User: My target is adenosylcobinamide kinase from Bacteroidota, possibly a single domain of it, and my binder is a nanobody.

Target sequence: MSDKIIHIITGGQRSGKSEYGEEIALSLDDKPTYLATSKCWDDEFRKRIEIHKNRRTSNWTTIEETLHLSQTTTVNKVLFIDCITLWLTNVMDYFKYDPDLSFDFVVKEWNVLCEKNNIVIAITNEIGLGVIPMEKATRKFVDLQGKVNQYIAKKATKVDFMVSGIPIHTKG

Starting nanobody: QLQLVESGGGLVQAGGSLRLSCTASGSTFIMGWFRQGPGKEREFVAYIFWIAGITYYADSVKGRFTISRDNAKNTLYLQMNSLKSEDTAVYYCAARLSLRSDFDVWGKGTRVTVSS

Structure prediction before any mutation:
Amino acid sequence: MSDKIIHIITGGQRSGKSEYGEEIALSLDDKPTYLATSKCWDDEFRKRIEIHKNRRTSNWTTIEETLHLSQTTTVNKVLFIDCITLWLTNVMDYFKYDPDLSFDFVVKEWNVLCEKNNIVIAITNEIGLGVIPMEKATRKFVDLQGKVNQYIAKKATKVDFMVSGIPIHTKG
Amino acid sequence: QLQLVESGGGLVQAGGSLRLSCTASGSTFIMGWFRQGPGKEREFVAYIFWIAGITYYADSVKGRFTISRDNAKNTLYLQMNSLKSEDTAVYYCAARLSLRSDFDVWGKGTRVTVSS
């Protein structure tokens, strides 16, 4: 209860978020759980998951869950989520791009997930900092990502923003 | 029914650059590029989550190829730089229409030939 860690790592794509988060996960757990929010549906994605396992000498446990993160089960100390943004694409697709239903679902799932797990490290993105396309569905998604990032960061114990592989500690 | 139309293939010298385009007739969830070289099986090159813009690349093209999209034009791009003879292939645009589908929609392909 008192030792809960909810650590959000955000930034641009290829900012070093995953590497940084993996280092933290391994510093806290010899056998962390990697939660992939995208299905492993092709050989190249499967190879990427295996590279993560082999890059470190520790035994990562890998699970896949695209929608109902609250229903995941792990016996390991650390849950490492890669990533919130891909989870949001799945949720928006499921709710036919209704942002209010999507946000409500994400909040409920996130709250339960964080109650069930003492150490959560989650990768997300700051997609609203770049050029935002005029296309309506894309703008709805950018807005949803921003709202979710604000929600999960407000409830987090630690937040880092990655700039060129260097973390800026914005909270905790 | 969703249709994918590729363009931009051609003959290019090693070290050169080429840009492929693929126009989709409707909405997609994920779009990507695959290629099939002479006598080889079709292989993954790159894909992009259409709305989020998150990209993934095969190791063989990482750092040389860039996938991108223009949501307003419903067009996928592949910028290919530092081309090598092993990049010679027919390049296919492909799409997944939802979370639960596979890459079920394919273009006819566009040929890229890299000469020395």
């Amino acid at each position: 209860m008192s030792d809960k860690i909810i650590h959000i790592i955000t930034g641009g794509q290829r900012s070093g978020k995953s590497e940084y988060g993996e280092e933290i996960a391994l510093s806290l757990d010899d056998k962390p759980t990697y939660l992939a929010t995208s299905k492993c549906w092709d050989d190249e994605f499967r190879k990427r998951i295996e590279i993560h396992k082999n890059r470190r000498t520790s035994n990562w446990t890998t699970i896949e869950e695209t929608l109902h993160l609250s229903q995941t089960t792990t016996v390991n100390k650390v849950l490492f989520i890669d990533c919130i943004t891909l989870w949001l694409t799945n949720v928006m697709d499921y709710f036919k791009y209704d942002p209010d239903l999507s946000f409500d679902f994400v909040v409920k799932e996130w709250n339960v997930l964080c109650e069930k797990n003492n150490i959560v490290i989650a990768i997300t993105n700051e997609i609203g900092l770049g050029v935002i396309p005029m296309e309506k569905a894309t703008r709805k998604f950018v807005d949803l990502q921003g709202k979710v990032n604000q929600y999960i960061a407000k409830k987090a114990t630690k937040v880092d923003f990655m700039v060129s592989g260097i973390p800026i500690h914005t909270k905790g | 029914q969703l249709q994918l139309v590729e363009s931009g293939g051609g003959l290019v010298q090693a070290g050169g650059s080429l840009r492929l385009s693929c126009t989709a007739s409707g909405s997609t969830f994920i779009m990507g590029w695959f290629r099939q070289g002479p006598g080889k099986e079709r292989e993954f090159v790159a894909y992009i989550f259409w709305i989020a813009g998150i990209t993934y690349y095969a190791d063989s093209v990482k750092g040389r190829f860039t996938i991108s999209r223009d949501n307003a034009k419903n067009t996928l791009y592949l910028q290919m730089n530092s081309l090598k003879s092993e990049d010679t292939a027919v390049y296919y645009c492909a799409a997944r229409l939802s979370l639960r589908s596979d890459f079920d929609v394919w273009g006819k392909g566009t040929r890229v030939t890299v000469s020395s």

What is the site like?

Expert: Numbering each chain sequentially, without an antibody scheme, the nanobody sits against target helices bearing L86, T89, D93 and F141, and loops bearing Q13, W41 and Y97. All structures and binding changes here are computed predictions, not experimental observations.

User: Each mutant builds on the best design so far, the parent sequence. Before I order I30Y with A52Y, does the pair hurt binding?

Expert: Yes, predicted binding suffers. Binder I30 has no stable target contact, while A52 rests against target F141. The mutant cannot be placed reliably. Tyrosine may crowd position 52, but neither mutation is tested alone.

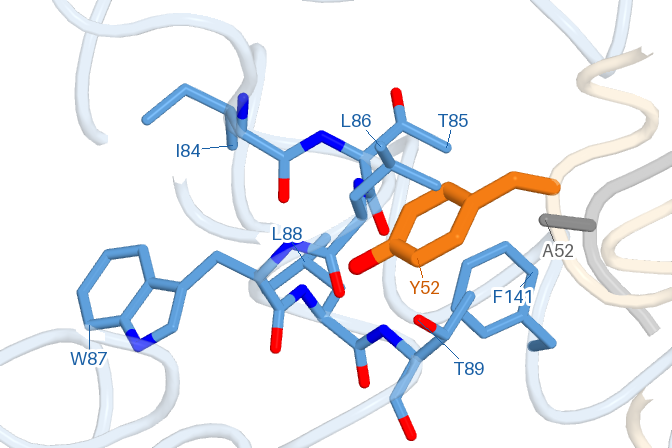
A52Y overlaid on the parent's pose near target L86, T89 and F141, with the old side chain gray, the new one orange and target residues blue. Only one of the repeated predictions is pictured each time, with dashes for its possible hydrogen bonds; only those that persist from model to model count as bonds in the text.

User: Does F49L gain or lose affinity?

Expert: It is predicted to lose affinity. The binder's phenylalanine lies against target L86, and with leucine no dependable pose emerges. Hydrophobicity without a broad ring may be insufficient here.

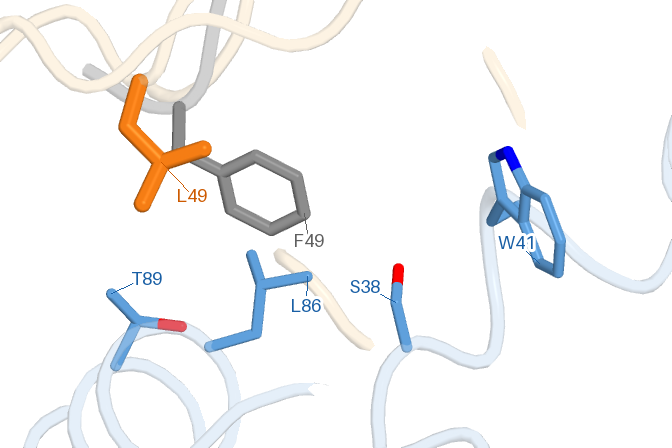
F49L near target W41, L86 and T89.

User: Does I54Q make the binder stickier?

Expert: No, less sticky in the model. Binder I54 nestles against target T85 and L86, whereas the mutant's placement is uncertain. A polar amide probably suits that largely nonpolar contact poorly.

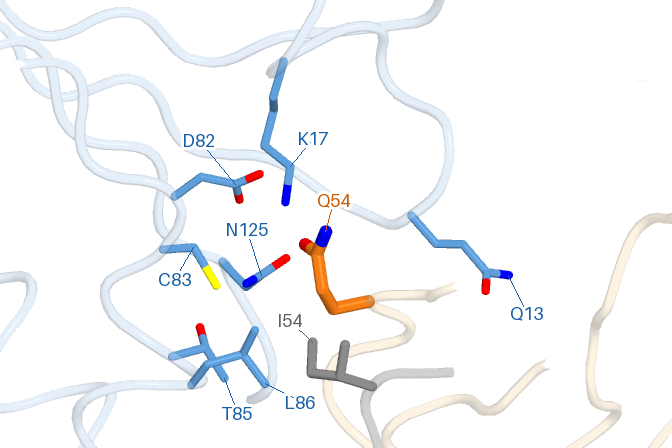
I54Q near target Q13, T85 and L86.

User: How does R96F stack up against the parent sequence?

Expert: Behind it on predicted binding. Binder R96 lies against target W41, and arginine generally pairs well with aromatic rings. The mutant has no trustworthy pose, so its contacts cannot explain the loss.

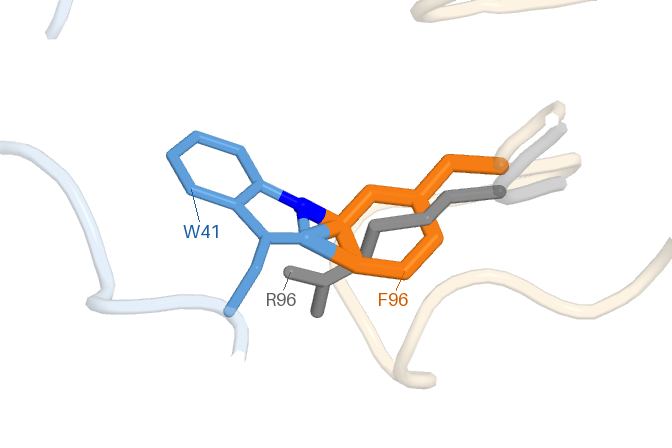
R96F beside target W41.

User: Before F29T goes on the order sheet, does it hurt?

Expert: Yes, binding is expected to weaken. Binder F29 covers target T89 and D93, and the mutant docks without confidence. Threonine may be too short to span that surface.

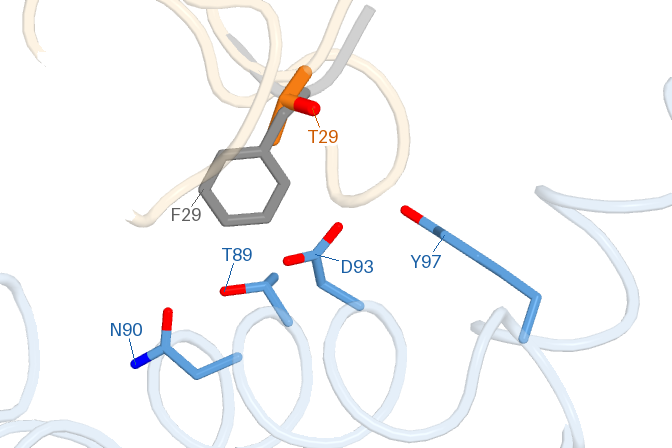
F29T near target T89, N90 and D93.

User: Does F29H gain or lose affinity?

Expert: It loses predicted affinity. No reliable arrangement replaces the phenylalanine's contacts with target T89 and D93. Histidine keeps a ring but is smaller and more polar, so both mutants suggest a need for nonpolar bulk.

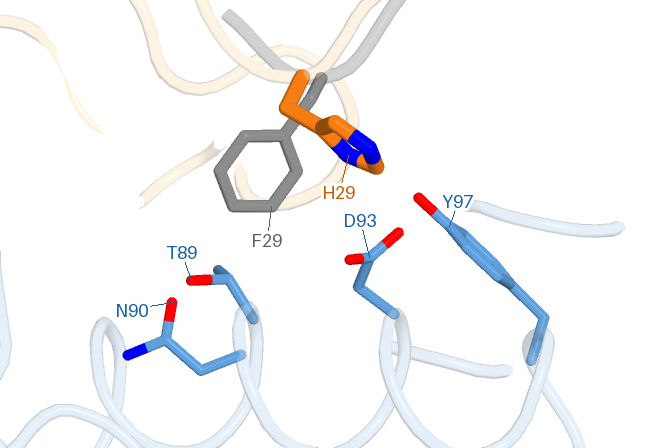
F29H near target T89, N90 and D93.

User: Is F49N stickier?

Expert: No, it is computed to be less sticky. The ring that meets target L86 is gone, and the pose becomes uncertain. A small amide presumably cannot supply the same packing surface.

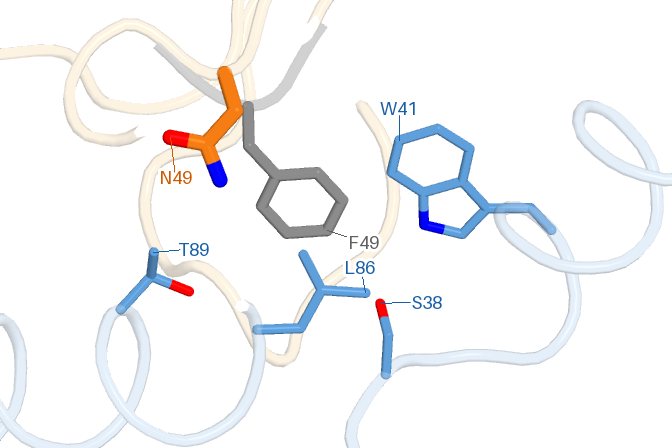
F49N near target W41, L86 and T89.

User: Where does A52M stand against the parent sequence?

Expert: Behind it in modelled binding. Binder A52 fits against target F141, while the methionine mutant finds no convincing placement. There seems to be little room for a long side chain.

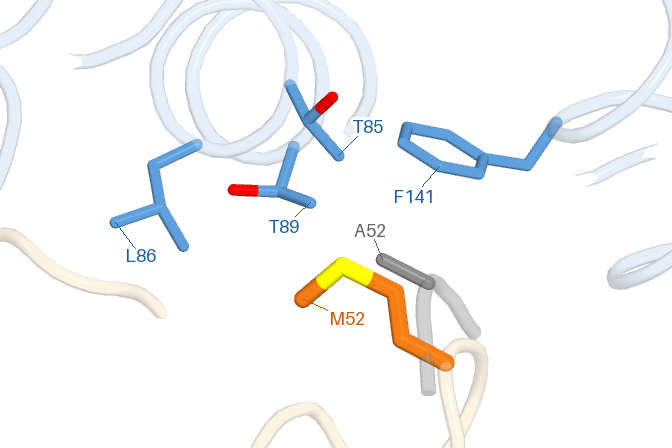
A52M near target L86, T89 and F141.

User: If I order F49Y, does binding suffer?

Expert: No, it is predicted to improve, and this mutant becomes the parent sequence. Tyrosine keeps the contact with target L86 and also reaches T89. It likely preserves the aromatic packing that leucine and asparagine lack, with the hydroxyl extending its reach.

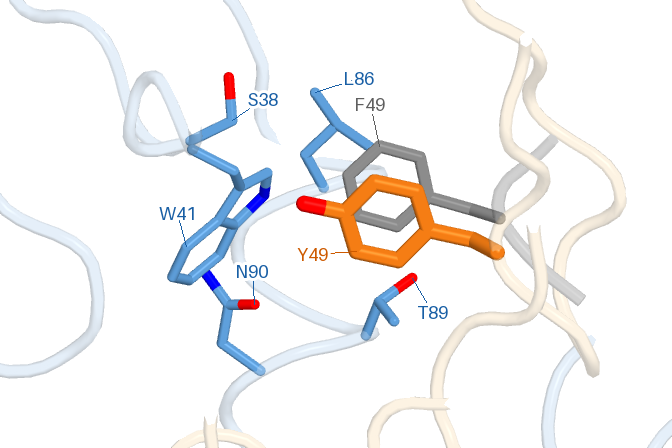
F49Y near target L86, T89 and N90.

User: On that new parent sequence, does R96F gain or lose affinity?

Expert: Neither; predicted affinity is about conserved, and R96 stays. Phenylalanine touches target W41 as arginine does, and binder R100 gains contact with target Y94. The same mutation sets the starting design back, so its effect appears to depend on the surrounding sequence.

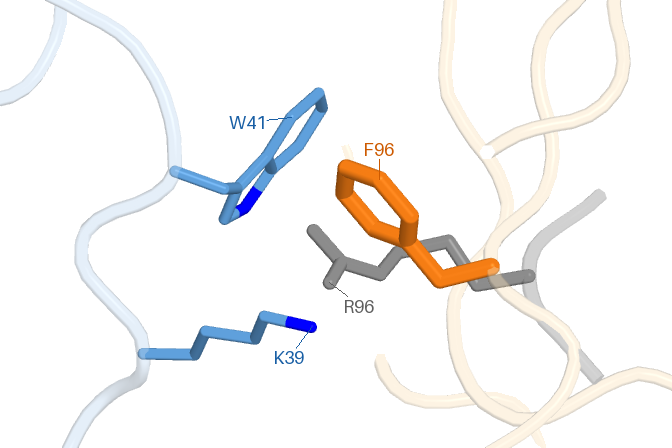
R96F near target K39 and W41.

User: Does I51L make it stickier?

Expert: Yes, far stickier by prediction, and it joins F49Y in the parent sequence. Both side chains touch target Y97, A137, T138 and F141. Elsewhere, binder N71 gains a hydrogen bond to target T138, and binder L99 settles against target D93. Moving the branch away from the backbone may improve the fit, though the unchanged partners of position 51 do not explain so large a gain.

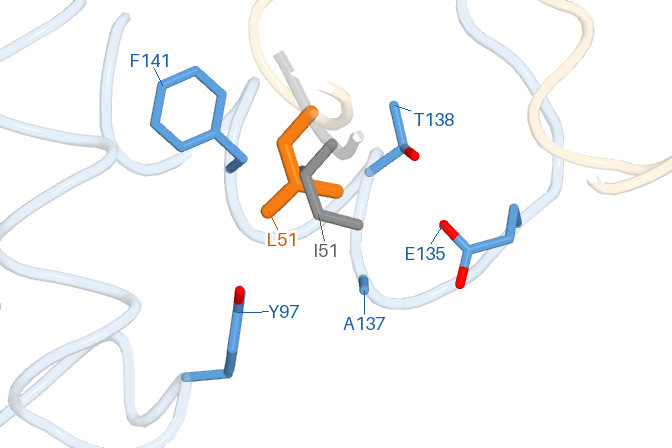
I51L among target Y97, A137, T138 and F141.

User: How does Y49T compare?

Expert: Far behind the parent sequence on predicted binding. Tyrosine spans target L86 and T89, while threonine leaves the pose unresolved. Keeping a hydroxyl without the ring is apparently not enough.

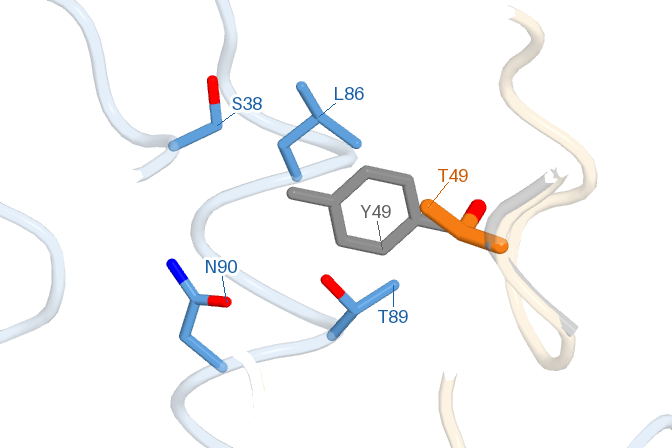
Y49T overlaid on the parent's pose near target L86 and T89.

User: Before I order S98H with F103S, do they hurt binding?

Expert: No, they are predicted to help, and both enter the parent sequence. Binder S98 only grazes target D93, whereas the longer histidine hydrogen-bonds to it. Binder F103 leans on target W41, but serine there has no lasting contact. The pose shifts, bringing binder I30 and F34 against W41 and letting binder D104 hydrogen-bond to it. Removing the ring may allow this rearrangement, but neither mutation can be credited separately.

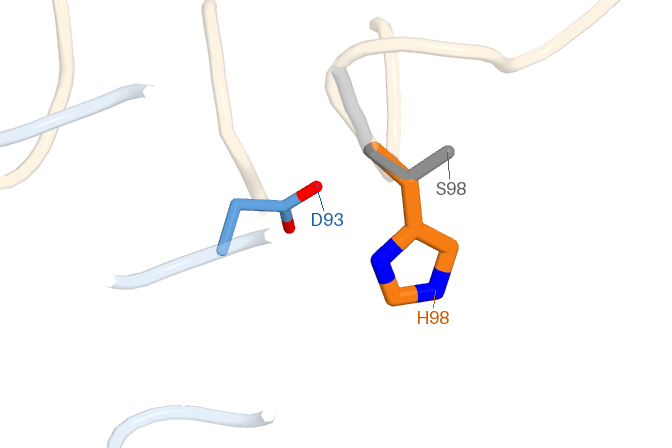
S98H beside target D93.

User: Does R96E gain or lose affinity?

Expert: It loses affinity in the model. Glutamate retains arginine's packing against target W41, hydrogen-bonds to it, and forms a salt bridge with target K39. Binder Y47 also reaches target F45, and binder L99 makes a backbone hydrogen bond to K39. These gains do not explain the loss. One possibility is that stripping water from the carboxylate costs more than they repay.

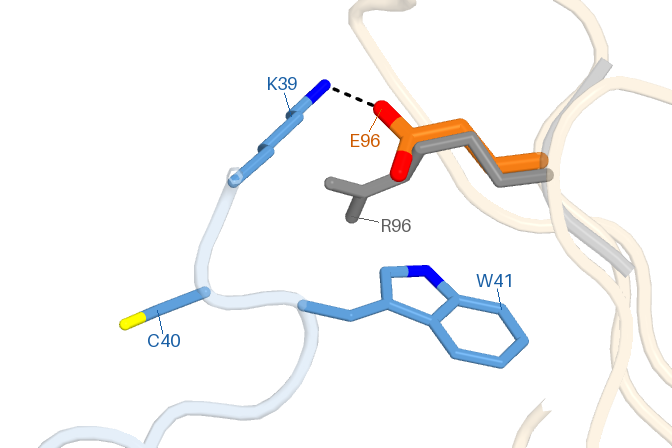
R96E near target K39, C40 and W41.

User: Is T55Y any stickier?

Expert: No, about equally sticky by prediction, so T55 stays. Threonine hydrogen-bonds to target Q13. Tyrosine makes a backbone hydrogen bond there and lies along target Q13 and R14, but covering more of this polar loop seems to add little.

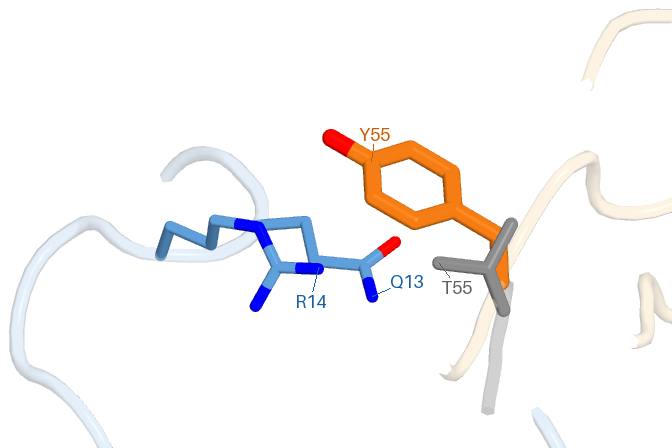
T55Y beside target Q13 and R14.

User: How does A52G stack up?

Expert: Far behind the parent sequence in computed binding. Glycine loses alanine's contact with target F141, and the binder shifts. Its W50 now meets target T89, Y97 and A137, but its L51 leaves Y97 and A137, and its I54 leaves target T85. Given the methionine result, a methyl group looks well sized here, and glycine may also loosen the loop.

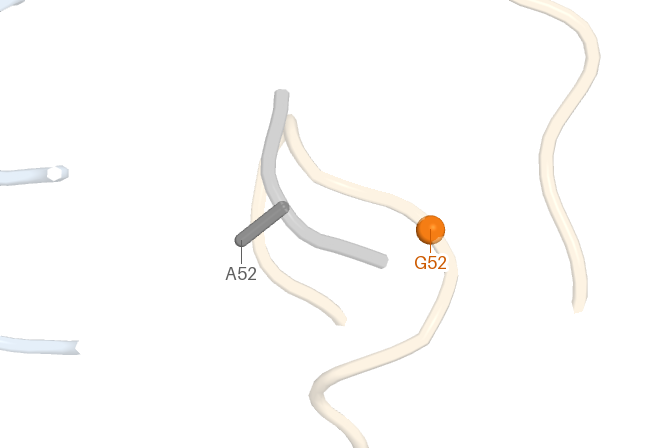
A52G, with the parent binder overlaid on the mutant's pose.

User: Before I order F29L with L51V, does the pair hurt?

Expert: Yes, predicted binding suffers greatly. Binder F29 covers target T89, N90 and D93, while leucine merely brushes T89 and D93. Valine at 51 keeps target Y97, T138 and F141 but loses A137. Binder L99 also stops packing against target D93, although binder T55 gains a backbone hydrogen bond to target Q13. Both smaller side chains may leave gaps, but their effects cannot be separated.

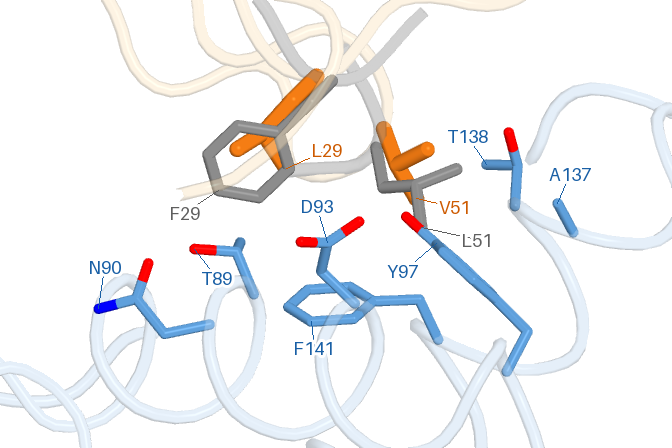
L51V and F29L near target T89, D93, Y97, A137 and F141.

User: Which design is best overall?

Expert: The one carrying F49Y, I51L, S98H and F103S. It is predicted to bind far better than the starting nanobody, with a confidently modelled interface.

Final sequence: QLQLVESGGGLVQAGGSLRLSCTASGSTFIMGWFRQGPGKEREFVAYIYWLAGITYYADSVKGRFTISRDNAKNTLYLQMNSLKSEDTAVYYCAARLHLRSDSDVWGKGTRVTVSS

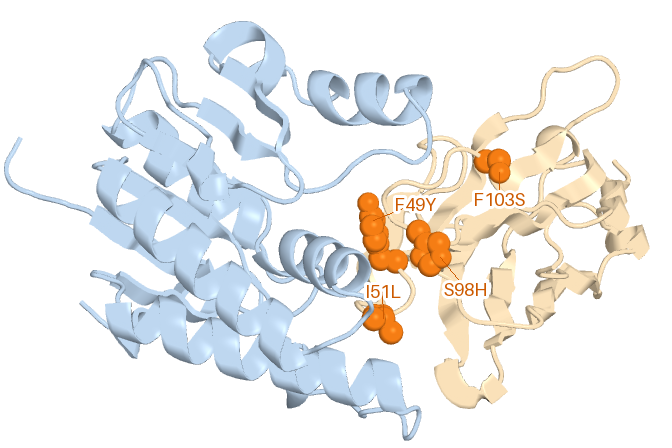
The whole final complex, with the target pale blue, the binder pale orange and side chains that differ from the start as orange spheres.

User: What does this target want from a binder?

Expert: The predictions favor closely fitted, mostly nonpolar side chains over the target helices. On the binder, that means phenylalanine at 29 against target T89, N90 and D93, and an aromatic ring at 49, preferably tyrosine, against target L86. Leucine suits 51, among target Y97, A137, T138 and F141. Alanine suits 52 beside target F141, and isoleucine suits 54 against target T85 and L86.

Around that core, the favored design meets target D93 with binder H98 and L99, and surrounds target W41 with binder I30, F34, Y47, A94, R96 and D104. Histidine at 98 and serine at 103 are supported only as a pair.

The predictions argue against smaller polar residues at binder position 29, nonaromatic ones at 49, either enlarging or removing the methyl at 52, glutamine at 54 and glutamate at 96. Extra contacts alone, as with R96E and T55Y, do not ensure better predicted binding.